# Reshaping an antibody against a Kocuria general stress protein

The surface this antibody covers combines a loop, a short helix and a neighbouring strand of the FMN-binding split barrel domain-containing general stress protein from Kocuria. Every structure here is a model, and every verdict on binding is computed rather than measured.

Target sequence: MNTHQDDIQHIVEFVNRTRVGMLSTREPTGKLVSRPMTVVDVAPGEDLNFFTSRDTSSVRDVAANDAVNVAFVGDHEWVSISGAAEVVEDPQVLEGLWSDALKAYYPDGPGTPGLVVLRVRTETAEHWRSPGTVATALRWAKARTSGEQIDPGESTVVDL

Starting antibody Fv: VH: QVQLQQSAAELARPGASVKMSCKASGYTSTSRLIHWIKQRPGQGLEWIGYIHPYLDLTEYNQKFRDKTTLTADKSSSTAYMQLSSLTSEDSAVYYCARGEKGGVSADYWGQGTLVTVSA VL: QAVVTQESALTTSPGETVTLTCRSSTGAITTGNTVNWVQEKPDHLFTGLIGGMSNRVPGVPARFSGSLIGDKAALTITGAQTEDEAIYFCALWIGYTAVFGGGTKLTVL

Computed backbone of the complex, before any changes:
Amino acid sequence: MNTHQDDIQHIVEFVNRTRVGMLSTREPTGKLVSRPMTVVDVAPGEDLNFFTSRDTSSVRDVAANDAVNVAFVGDHEWVSISGAAEVVEDPQVLEGLWSDALKAYYPDGPGTPGLVVLRVRTETAEHWRSPGTVATALRWAKARTSGEQIDPGESTVVDL
Amino acid sequence: QVQLQQSAAELARPGASVKMSCKASGYTSTSRLIHWIKQRPGQGLEWIGYIHPYLDLTEYNQKFRDKTTLTADKSSSTAYMQLSSLTSEDSAVYYCARGEKGGVSADYWGQGTLVTVSA
Amino acid sequence: QAVVTQESALTTSPGETVTLTCRSSTGAITTGNTVNWVQEKPDHLFTGLIGGMSNRVPGVPARFSGSLIGDKAALTITGAQTEDEAIYFCALWIGYTAVFGGGTKLTVL
């Protein structure tokens, strides 16, 4: 049986391996919109960080409505992260999160004009894996014992 | 205990500019939007725009884009609205209002600033 | 361009349930829209009531609720009280702009 810490560790490893998530924001109208975002490597218990520009719809929407979701999609594996986002402009924070790999996107470095970090404070994370025949049977028995899951796939909800 | 204290009434001539203030207290002012709303007698309410005081990011109703400038001073917890090139159509009460946490809906309103434009 | 339309006036009595509506000229209002409700009492006393569509602002009495009825946003006051006599405005978010309705004068006998 996995512990809560093992589940968090697995989710973090999957997120770092996948690298690109679909960030969903809400426009002032209430409309949900999504775009791909590359996550800065994350440790268990840390917030998610995404470099972006202050003149993007992500920043515009988050400034008005901070509720967000980030979905990471891999080969037969998925994570959904819900949380609250903020825009971070502090140059020392940007420098601390910076890696040389980001020069492919921002050749002028962490001092690029208008560069910001979207920081997502994770509230919940949900994790799925697509099962084989044996895994499908185990999920049904586990779901009835735990009460809430009727999903044919394996699903774990973790408060981060 | 949340309060939005607006500056005193303004009397101005056509063609002038006025700058009014909205001082926030009782909460972390940089974490919430500040909306500006115009009320003319018999005209109801018009949304002018908002500012995110920390990010200095603004949205304007297009009608007011060339009339108004929204700014904020983080250190004093104060948002400002400047009206330029005043005409009699700018005579109104102007309100600031705080956006709710994580959203655009206004919860607390200031008491209003009366602007009177007369020749 | 968008016009947001409200009843100009409604009359109710203490204890009654009254529903105010908010309609958009640009099409049906749906559950995904953001519609705000604001109360104006005498001497320009404005208070936010509802955000999002149905999220009651903290401190607002439970008798106020926001909802969707058909293609309109609605503010319902369940068990109206004499202090609820006021002007009520809705605001609809279209793009990055809010548009206020004309306001409804609610009279409570």
């Amino acid at each position: 049986m996995n512990t809560h810490q093992d589940d968090i560790q697995h989710i973090v490893e999957f997120v770092n391996r996948t690298r690109v998530g679909m960030l969903s924001t809400r426009e002032p109208t209430g409309k949900l919109v999504s775009r791909p975002m590359t996550v800065v490597d994350v440790a268990p218990g840390e917030d998610l960080n995404f470099f972006t520009s202050r003149d993007t719809s992500s920043v515009r929407d988050v400034a008005a409505n901070d509720a967000v979701n980030v979905a990471f999609v891999g080969d037969h594996e998925w994570v959904s992260i819900s949380g609250a986002a903020e825009v971070v402009e502090d140059p020392q924070v940007l420098e601390g999160l910076w890696s040389d790999a980001l020069k492919a996107y921002y050749p002028d470095g962490p001092g690029t004009p208008g560069l910001v970090v979207l920081r997502v404070r994770t509230e919940t994370a949900e994790h799925w894996r697509s099962p084989g025949t044996v895994a499908t049977a185990l999920r049904w028995a586990k779901a009835r014992t735990s009460g809430e899951q009727i999903d044919p796939g394996e699903s774990t909800v973790v408060d981060l | 205990q949340v309060q939005l204290q607006q500056s005193a009434a303004e009397l101005a001539r056509p063609g002038a500019s006025v700058k009014m203030s909205c001082k926030a207290s009782g909460y972390t002012s940089t974490s919430r939007l500040i909306h500006w709303i115009k009320q003319r007698p018999g005209q109801g309410l018009e949304w002018i725009g908002y500012i995110h005081p920390y990010l200095d990011l603004t949205e304007y109703n297009q009608k007011f884009r060339d009339k108004t400038t929204l700014t904020a001073d983080k250190s004093s917890s104060t948002a400002y609205m400047q009206l330029s090139s005043l005409t009699s159509e700018d005579s109104a009460v102007y309100y600031c209002a705080r956006g709710e946490k994580g959203g655009v809906s206004a919860d607390y309103w200031g008491q209003g600033t009366l602007v009177t434009v007369s020749a | 361009q968008a016009v947001v339309t409200q009843e100009s006036a409604l009359t109710t009595s203490p204890g009654e349930t009254v529903t105010l509506t908010c309609r958009s000229s640009t099409g049906a209002i749906t559950t995904g829209n953001t519609v705000n409700w604001v109360q104006e009492k005498p001497d320009h006393l404005f208070t936010g009531l509802i955000g999002g569509m149905s999220n009651r602002v903290p401190g607002v009495p439970a008798r106020f609720s926001g909802s969707l009825i058909g293609d309109k946003a609605a503010l319902t006051i369940t068990g109206a009280q004499t202090e609820d006599e006021a002007i009520y405005f809705c605001a609809l978010w279209i793009g990055y702009t809010a548009v206020f309705g004309g306001g409804t004068k609610l009279t409570v006998l």

Antibody residues are marked HC (heavy chain) or LC (light chain) and numbered sequentially along each chain; unmarked residues belong to the target. The LC meets the loop at Pro28 and Thr29, both chains reach the helix around Arg60 to Ala64, and the HC extends to Arg54, Val87 and Glu89. Each mutant is built on the best design so far, the incumbent.

## 1. HC Tyr50 to Arg, HC Tyr54 to Phe, LC Tyr96 to Gln

Relative to the incumbent, these substitutions make the predicted interaction far weaker. Both HC tyrosines only graze the target, whereas LC Tyr96 rests against Pro28 and Arg60 and hydrogen-bonds to Asp61. The mutant cannot be placed reliably, so its contacts are unknown.

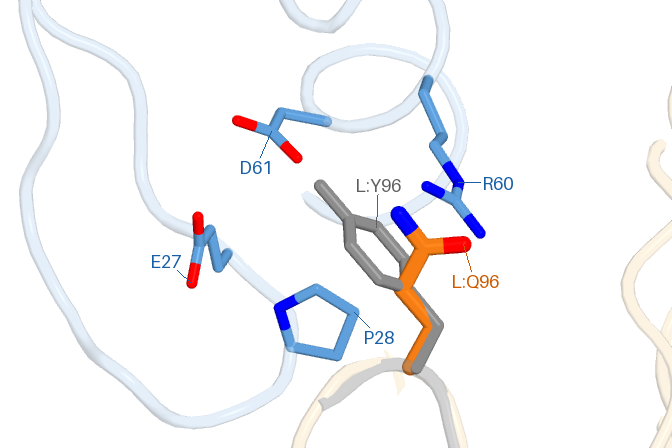
LC Tyr96 to Gln is overlaid on the earlier pose near Pro28, Arg60 and Asp61, with the old side chain gray, the new one orange and target residues blue. These views use one predicted model apiece and draw its polar contacts as dashes; the text follows the consensus of the predictions, so the two can differ.

## 2. LC Thr34 to Asn

Grafting this substitution onto the incumbent improves its predicted grip. In CDR-L1, the threonine hydrogen-bonds to the Pro28 backbone and pairs backbone to backbone with Thr29. Asparagine keeps both bonds and also nestles against Thr29, probably fitting the loop more closely. This mutant becomes the incumbent.

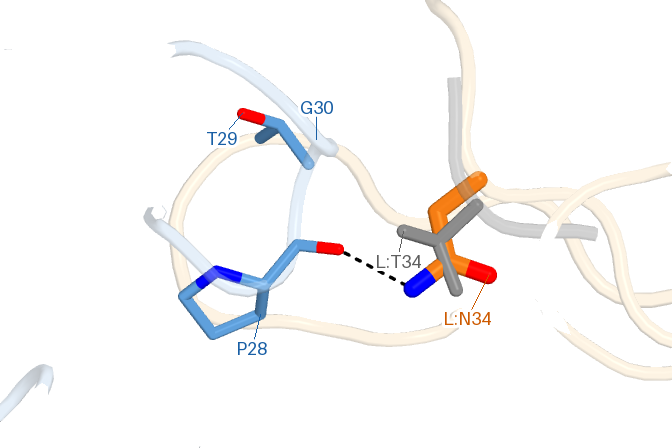
LC Thr34 to Asn is shown beside Pro28, Thr29 and Gly30.

## 3. HC His52 to Phe, HC Glu59 to Asp, LC Asn34 to Leu

These substitutions yield a far looser predicted binder, with no trustworthy pose. Phenylalanine adds bulk beside Ala63, aspartate shortens the salt-bridge partner of Arg60, and leucine's side chain cannot hydrogen-bond to Pro28. Any could be responsible.

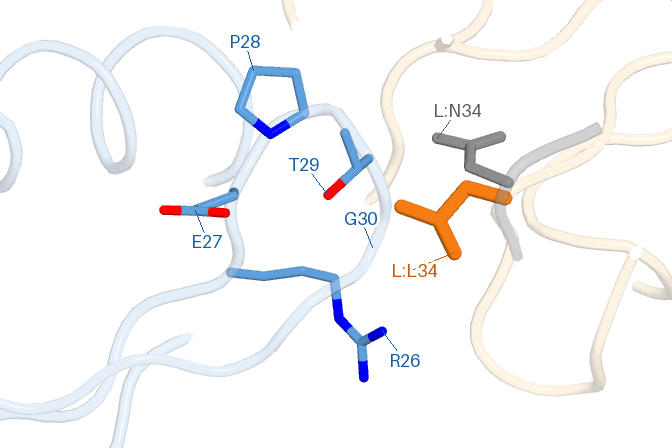
LC Asn34 to Leu is shown with the target segment from Arg26 to Gly30.

## 4. HC Leu55 to Glu, HC Gly102 to Met, HC Val104 to Ile

Predicted binding by this mutant trails the incumbent's badly. HC Leu55 lies against Val87 and Glu89 and bonds through its backbone to Arg54; glutamate, perhaps repelled by Glu89, holds no lasting contact. Isoleucine loses valine's contacts with Pro28 and Ala64, methionine only brushes Asn65, and HC Gly103 loses its backbone bond to Ala64.

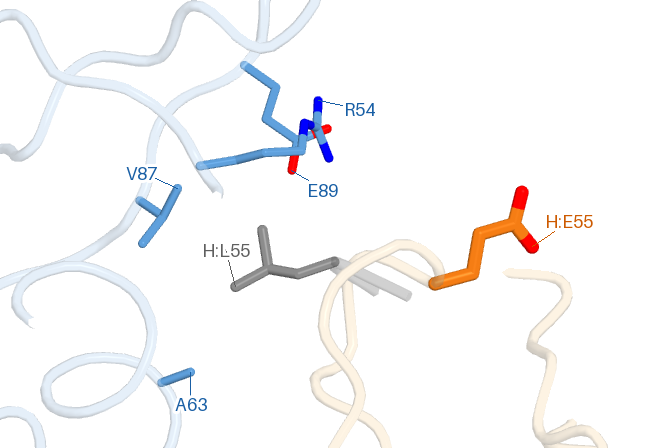
HC Leu55 to Glu is shown near Arg54, Val87 and Glu89.

## 5. LC Asn34 to Asp

This substitution is predicted to weaken binding. Aspartate keeps the Thr29 contacts and forms a salt bridge with Arg26, while HC Lys101 gains another with Asp66. However, the hydrogen bonds to Pro28 and from HC Gly103 to Ala64 disappear. The new charge pairs apparently fail to compensate.

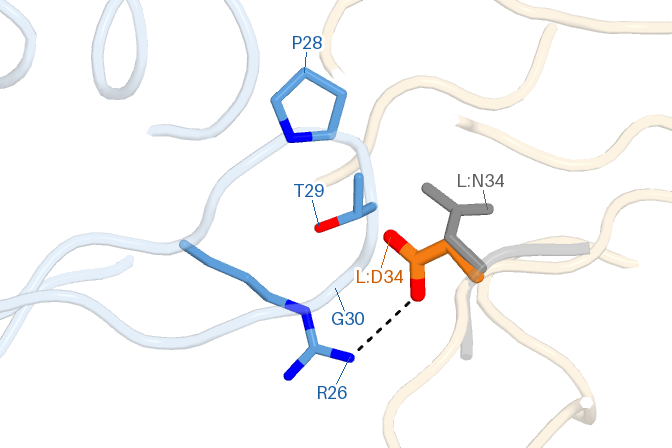
LC Asn34 to Asp is shown with Arg26, Pro28 and Thr29.

## 6. HC Leu55 to Met, HC Leu57 to Asp, HC Gly103 to Ser

Together these make the modelled interaction far weaker. Methionine touches Ala63, Glu86 and Val87 but loses the backbone bond to Arg54. Aspartate replaces leucine's packing against Arg54 with a salt bridge, and serine gives up glycine's bond to Ala64. The lost backbone bonds may outweigh the gains.

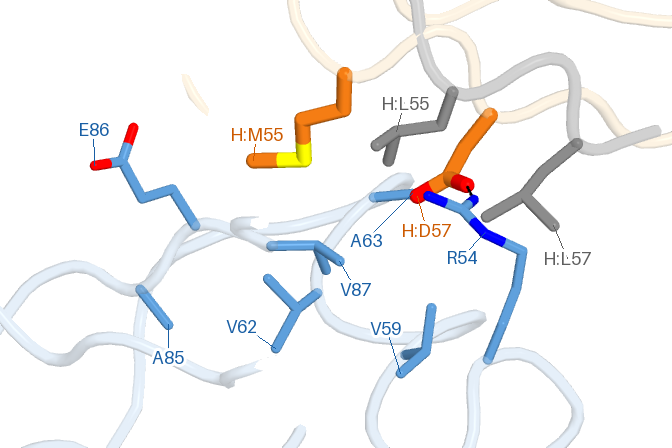
HC Leu55 to Met and HC Leu57 to Asp are shown near Arg54, Ala63, Glu86 and Val87.

## 7. HC Tyr50 to Leu

This substitution loosens the predicted grip. The CDR-H2 tyrosine skims Pro28 and Ala64, while leucine makes no stable contact. Small gains and losses elsewhere do not explain the result; the ring may support neighbouring antibody side chains.

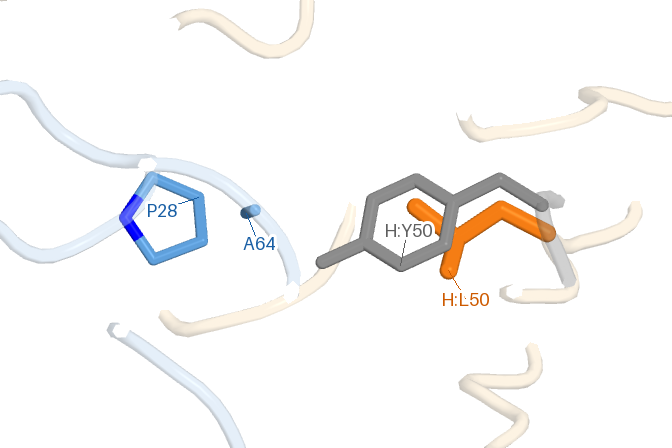
HC Tyr50 to Leu is shown near Pro28 and Ala64.

## 8. HC Leu55 to Thr, HC Glu59 to Asp, LC Ile94 to Thr

This combination yields a much looser predicted binder whose placement is uncertain. Threonine offers Val87 less nonpolar surface than HC Leu55, aspartate may fall short of Arg60, and LC Ile94 is only marginally near Thr29. Their effects cannot be separated.

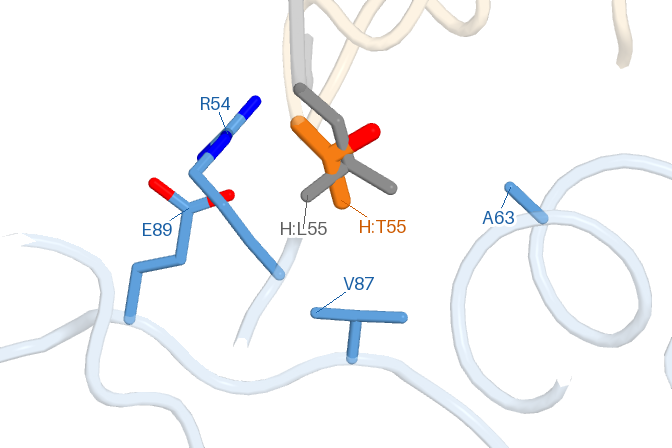
HC Leu55 to Thr is shown near Arg54, Val87 and Glu89.

## 9. HC Gly102 to Asn

Predicted binding by this mutant resembles the incumbent's. The CDR-H3 glycine hardly meets the target, whereas asparagine bonds to Asn65 through the backbone and also to Asp66. HC Val104 leaves Ala64 and HC Glu59 lies less snugly against Arg60, possibly cancelling the gain. The substitution is not kept.

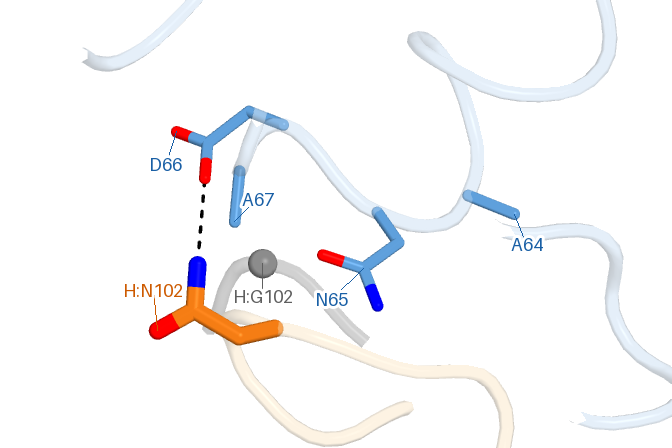
HC Gly102 to Asn is shown beside Ala64, Asn65 and Asp66.

## 10. LC Trp93 to Gly

This substitution is predicted to weaken binding greatly. The CDR-L3 tryptophan sits against Pro28, and aromatic rings are good partners for proline. Glycine removes that surface entirely, and no dependable pose emerges.

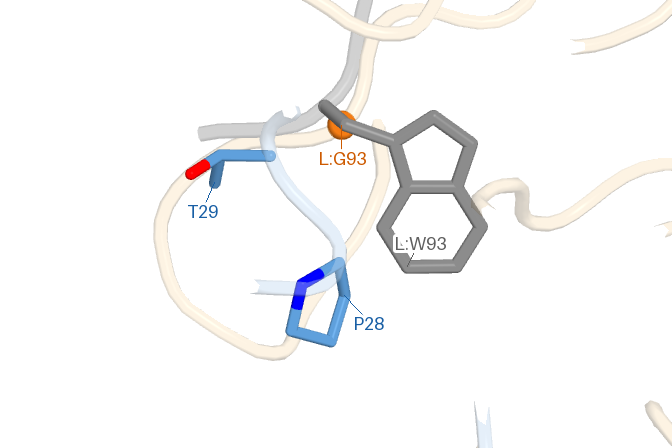
LC Trp93 to Gly is shown beside Pro28 and Thr29.

## 11. HC Val104 to Thr, LC Asn34 to Val, LC Gly95 to Ser

Relative to the incumbent, these make the computed interaction far weaker. Threonine retains Pro28 but loses Ala64, and serine, like glycine, only grazes the loop. Valine keeps the Thr29 contacts but lacks the hydrogen bond to Pro28, one plausible contributor.

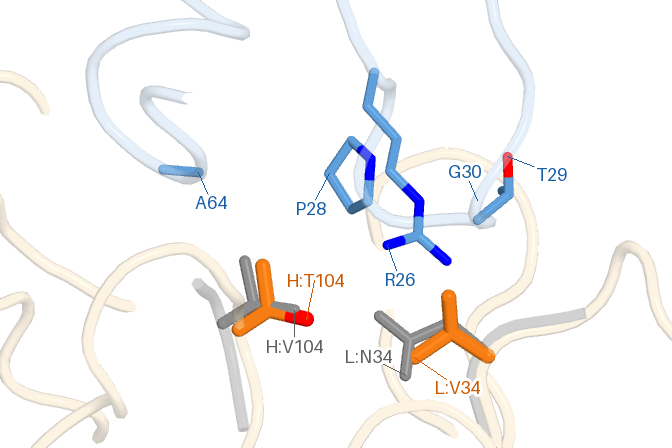
LC Asn34 to Val and HC Val104 to Thr are shown near Pro28, Thr29 and Ala64.

## 12. LC Trp93 to Asn

This substitution sharply loosens the predicted grip. Asparagine still touches Pro28 and adds Thr29, but HC Gly103 and HC Val104 both lose hold of Ala64. Together with the glycine result, this suggests that tryptophan's bulk both covers the proline and braces CDR-H3.

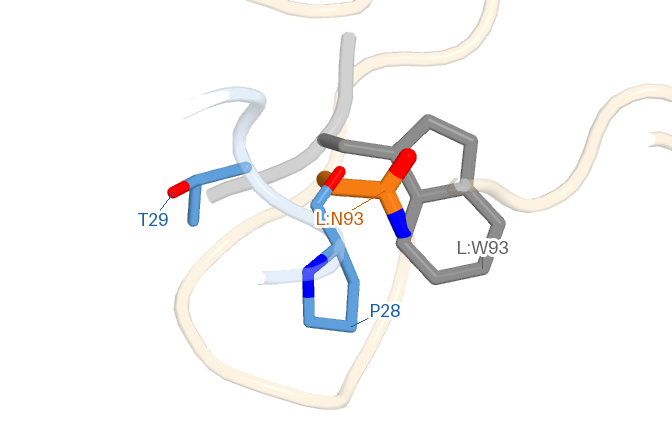
LC Trp93 to Asn is shown beside Pro28 and Thr29.

## 13. LC Tyr96 to Gln

Applied alone, this substitution yields a far looser predicted binder. Glutamine still contacts Pro28 and Arg60 but loses the hydrogen bond to Asp61. The HC Glu59 salt bridge, HC Gly103 bond and HC Val104 contact with Pro28 also vanish. Tyrosine appears to organise both chains, and its loss could suffice to explain mutant 1.

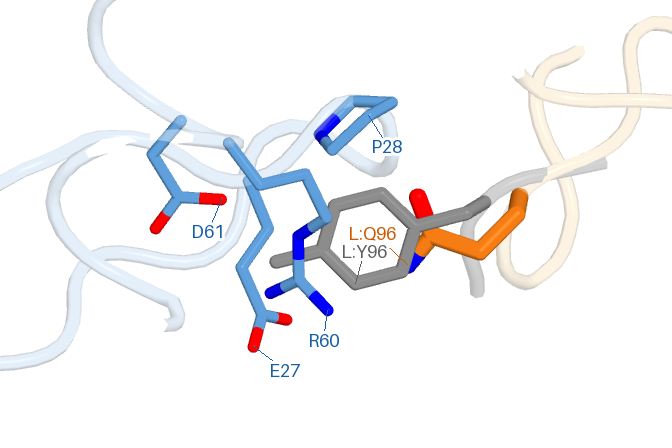
LC Tyr96 to Gln is shown with Pro28, Arg60 and Asp61.

## 14. HC Leu33 to Gln, HC Gly102 to Tyr, LC Ile94 to Val

Predicted binding falls far behind the incumbent's. Glutamine preserves leucine's contact with Ala64, and the other two positions remain peripheral, but HC Val104 loses both Pro28 and Ala64. A polar group beside alanine or a bulky CDR-H3 ring could be the cause.

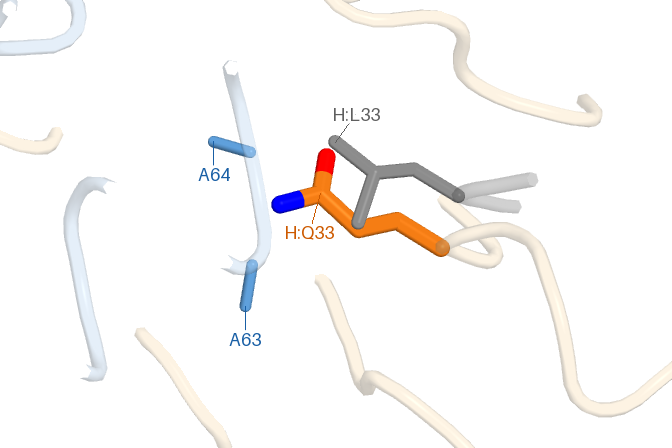
HC Leu33 to Gln is shown beside Ala63 and Ala64.

## 15. HC Glu59 to Arg, HC Gly102 to Asp, LC Gly32 to Ser

These substitutions are predicted to weaken binding severely, and the pose is unresolved. Arginine would face Arg60 and aspartate would lie near Asp66, so like charges may repel at both sites. LC Gly32 sits at the fringe, by Thr29 and Gly30.

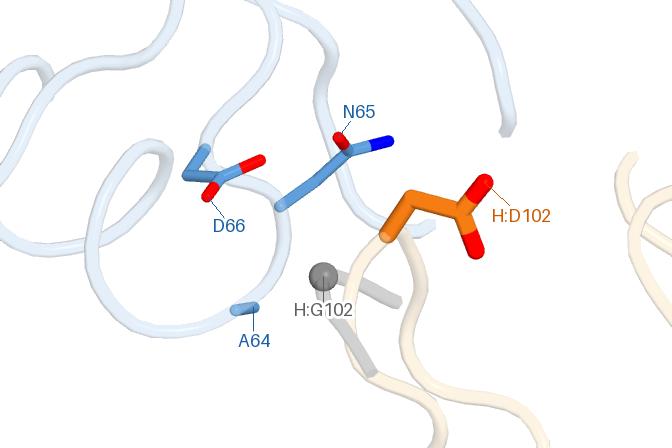
HC Gly102 to Asp is shown near Ala64, Asn65 and Asp66.

## 16. HC Leu33 to Phe, LC Gly95 to Leu, LC Tyr96 to Phe

This set makes the predicted interaction far weaker, leaving no credible pose. The first two substitutions add bulk beside Ala64 and Pro28, respectively, and the third removes the hydroxyl available to Asp61. Crowding or the missing bond could each contribute.

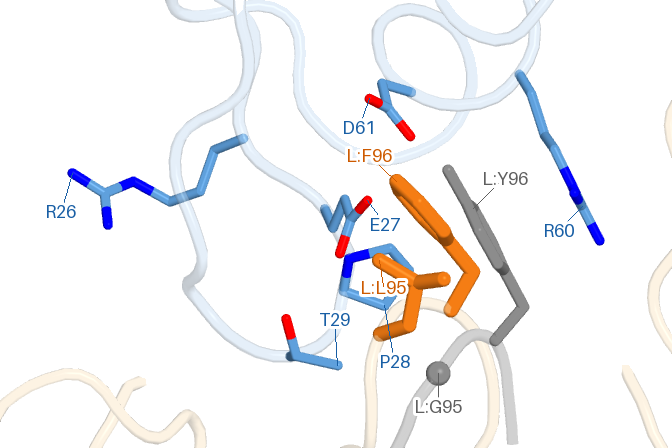
LC Tyr96 to Phe and LC Gly95 to Leu are overlaid on the earlier pose near Pro28, Thr29, Arg60 and Asp61.

## 17. HC His52 to Asn, HC Gly102 to Asn, LC Asn33 to Ser

Grafting these onto the incumbent improves its predicted grip, and all three are kept. HC Asn52 retains histidine's contact with Ala63 and adds a hydrogen bond to its backbone. HC Asn102 makes a backbone bond to Asn65, while LC Ser33 stays peripheral. HC Leu55 and HC Leu57 gain contact with Ala63, although the Glu89 contact is lost.

Since HC Asn102 alone was neutral, the fit around Ala63 is an attractive explanation, but no mutant isolates it.

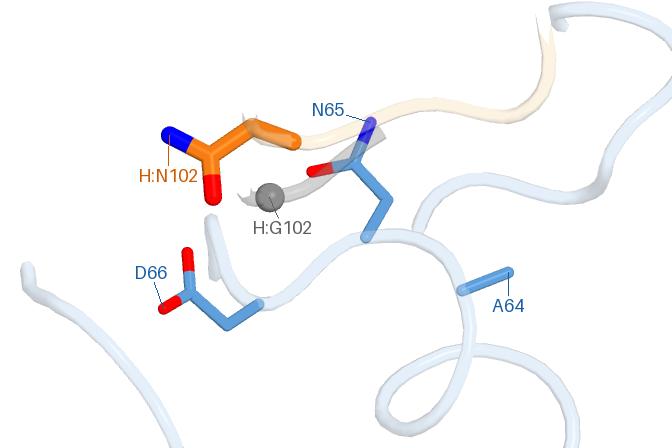
HC Gly102 to Asn is shown with Ala64, Asn65 and Asp66.

## What this target wants

Mutant 17 is the best design overall, with a confidently modelled interface and far stronger predicted binding than the start. It carries LC Thr34 to Asn, LC Asn33 to Ser, HC His52 to Asn and HC Gly102 to Asn.

Final sequence: VH: QVQLQQSAAELARPGASVKMSCKASGYTSTSRLIHWIKQRPGQGLEWIGYINPYLDLTEYNQKFRDKTTLTADKSSSTAYMQLSSLTSEDSAVYYCARGEKNGVSADYWGQGTLVTVSA VL: QAVVTQESALTTSPGETVTLTCRSSTGAITTGSNVNWVQEKPDHLFTGLIGGMSNRVPGVPARFSGSLIGDKAALTITGAQTEDEAIYFCALWIGYTAVFGGGTKLTVL

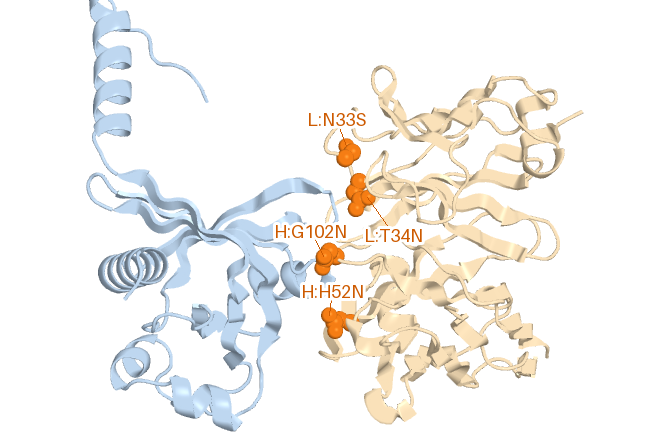
The final complex shows the target in pale blue, the antibody in pale orange and side chains that differ from the start as orange spheres.

At the loop, the predictions favor aromatic LC Trp93 and LC Tyr96 around Pro28, with the tyrosine also bonding to Asp61, and neutral, polar LC Asn34 engaging the backbone. They also prefer tyrosine to leucine at HC position 50, despite its faint contacts.

Along the helix, they favor compact residues that bond to the target's backbone, HC Asn52 at Ala63 and HC Gly103 at Ala64, plus acidic HC Glu59 opposite Arg60. Leucines at HC positions 33, 55 and 57 and HC Val104 supply nonpolar cover. These preferences are less certain, because those positions changed only in combination.

The predictions argue against shrinking the three aromatics, trading backbone hydrogen bonds for salt bridges and, more tentatively, adding bulk or like charges beside the helix.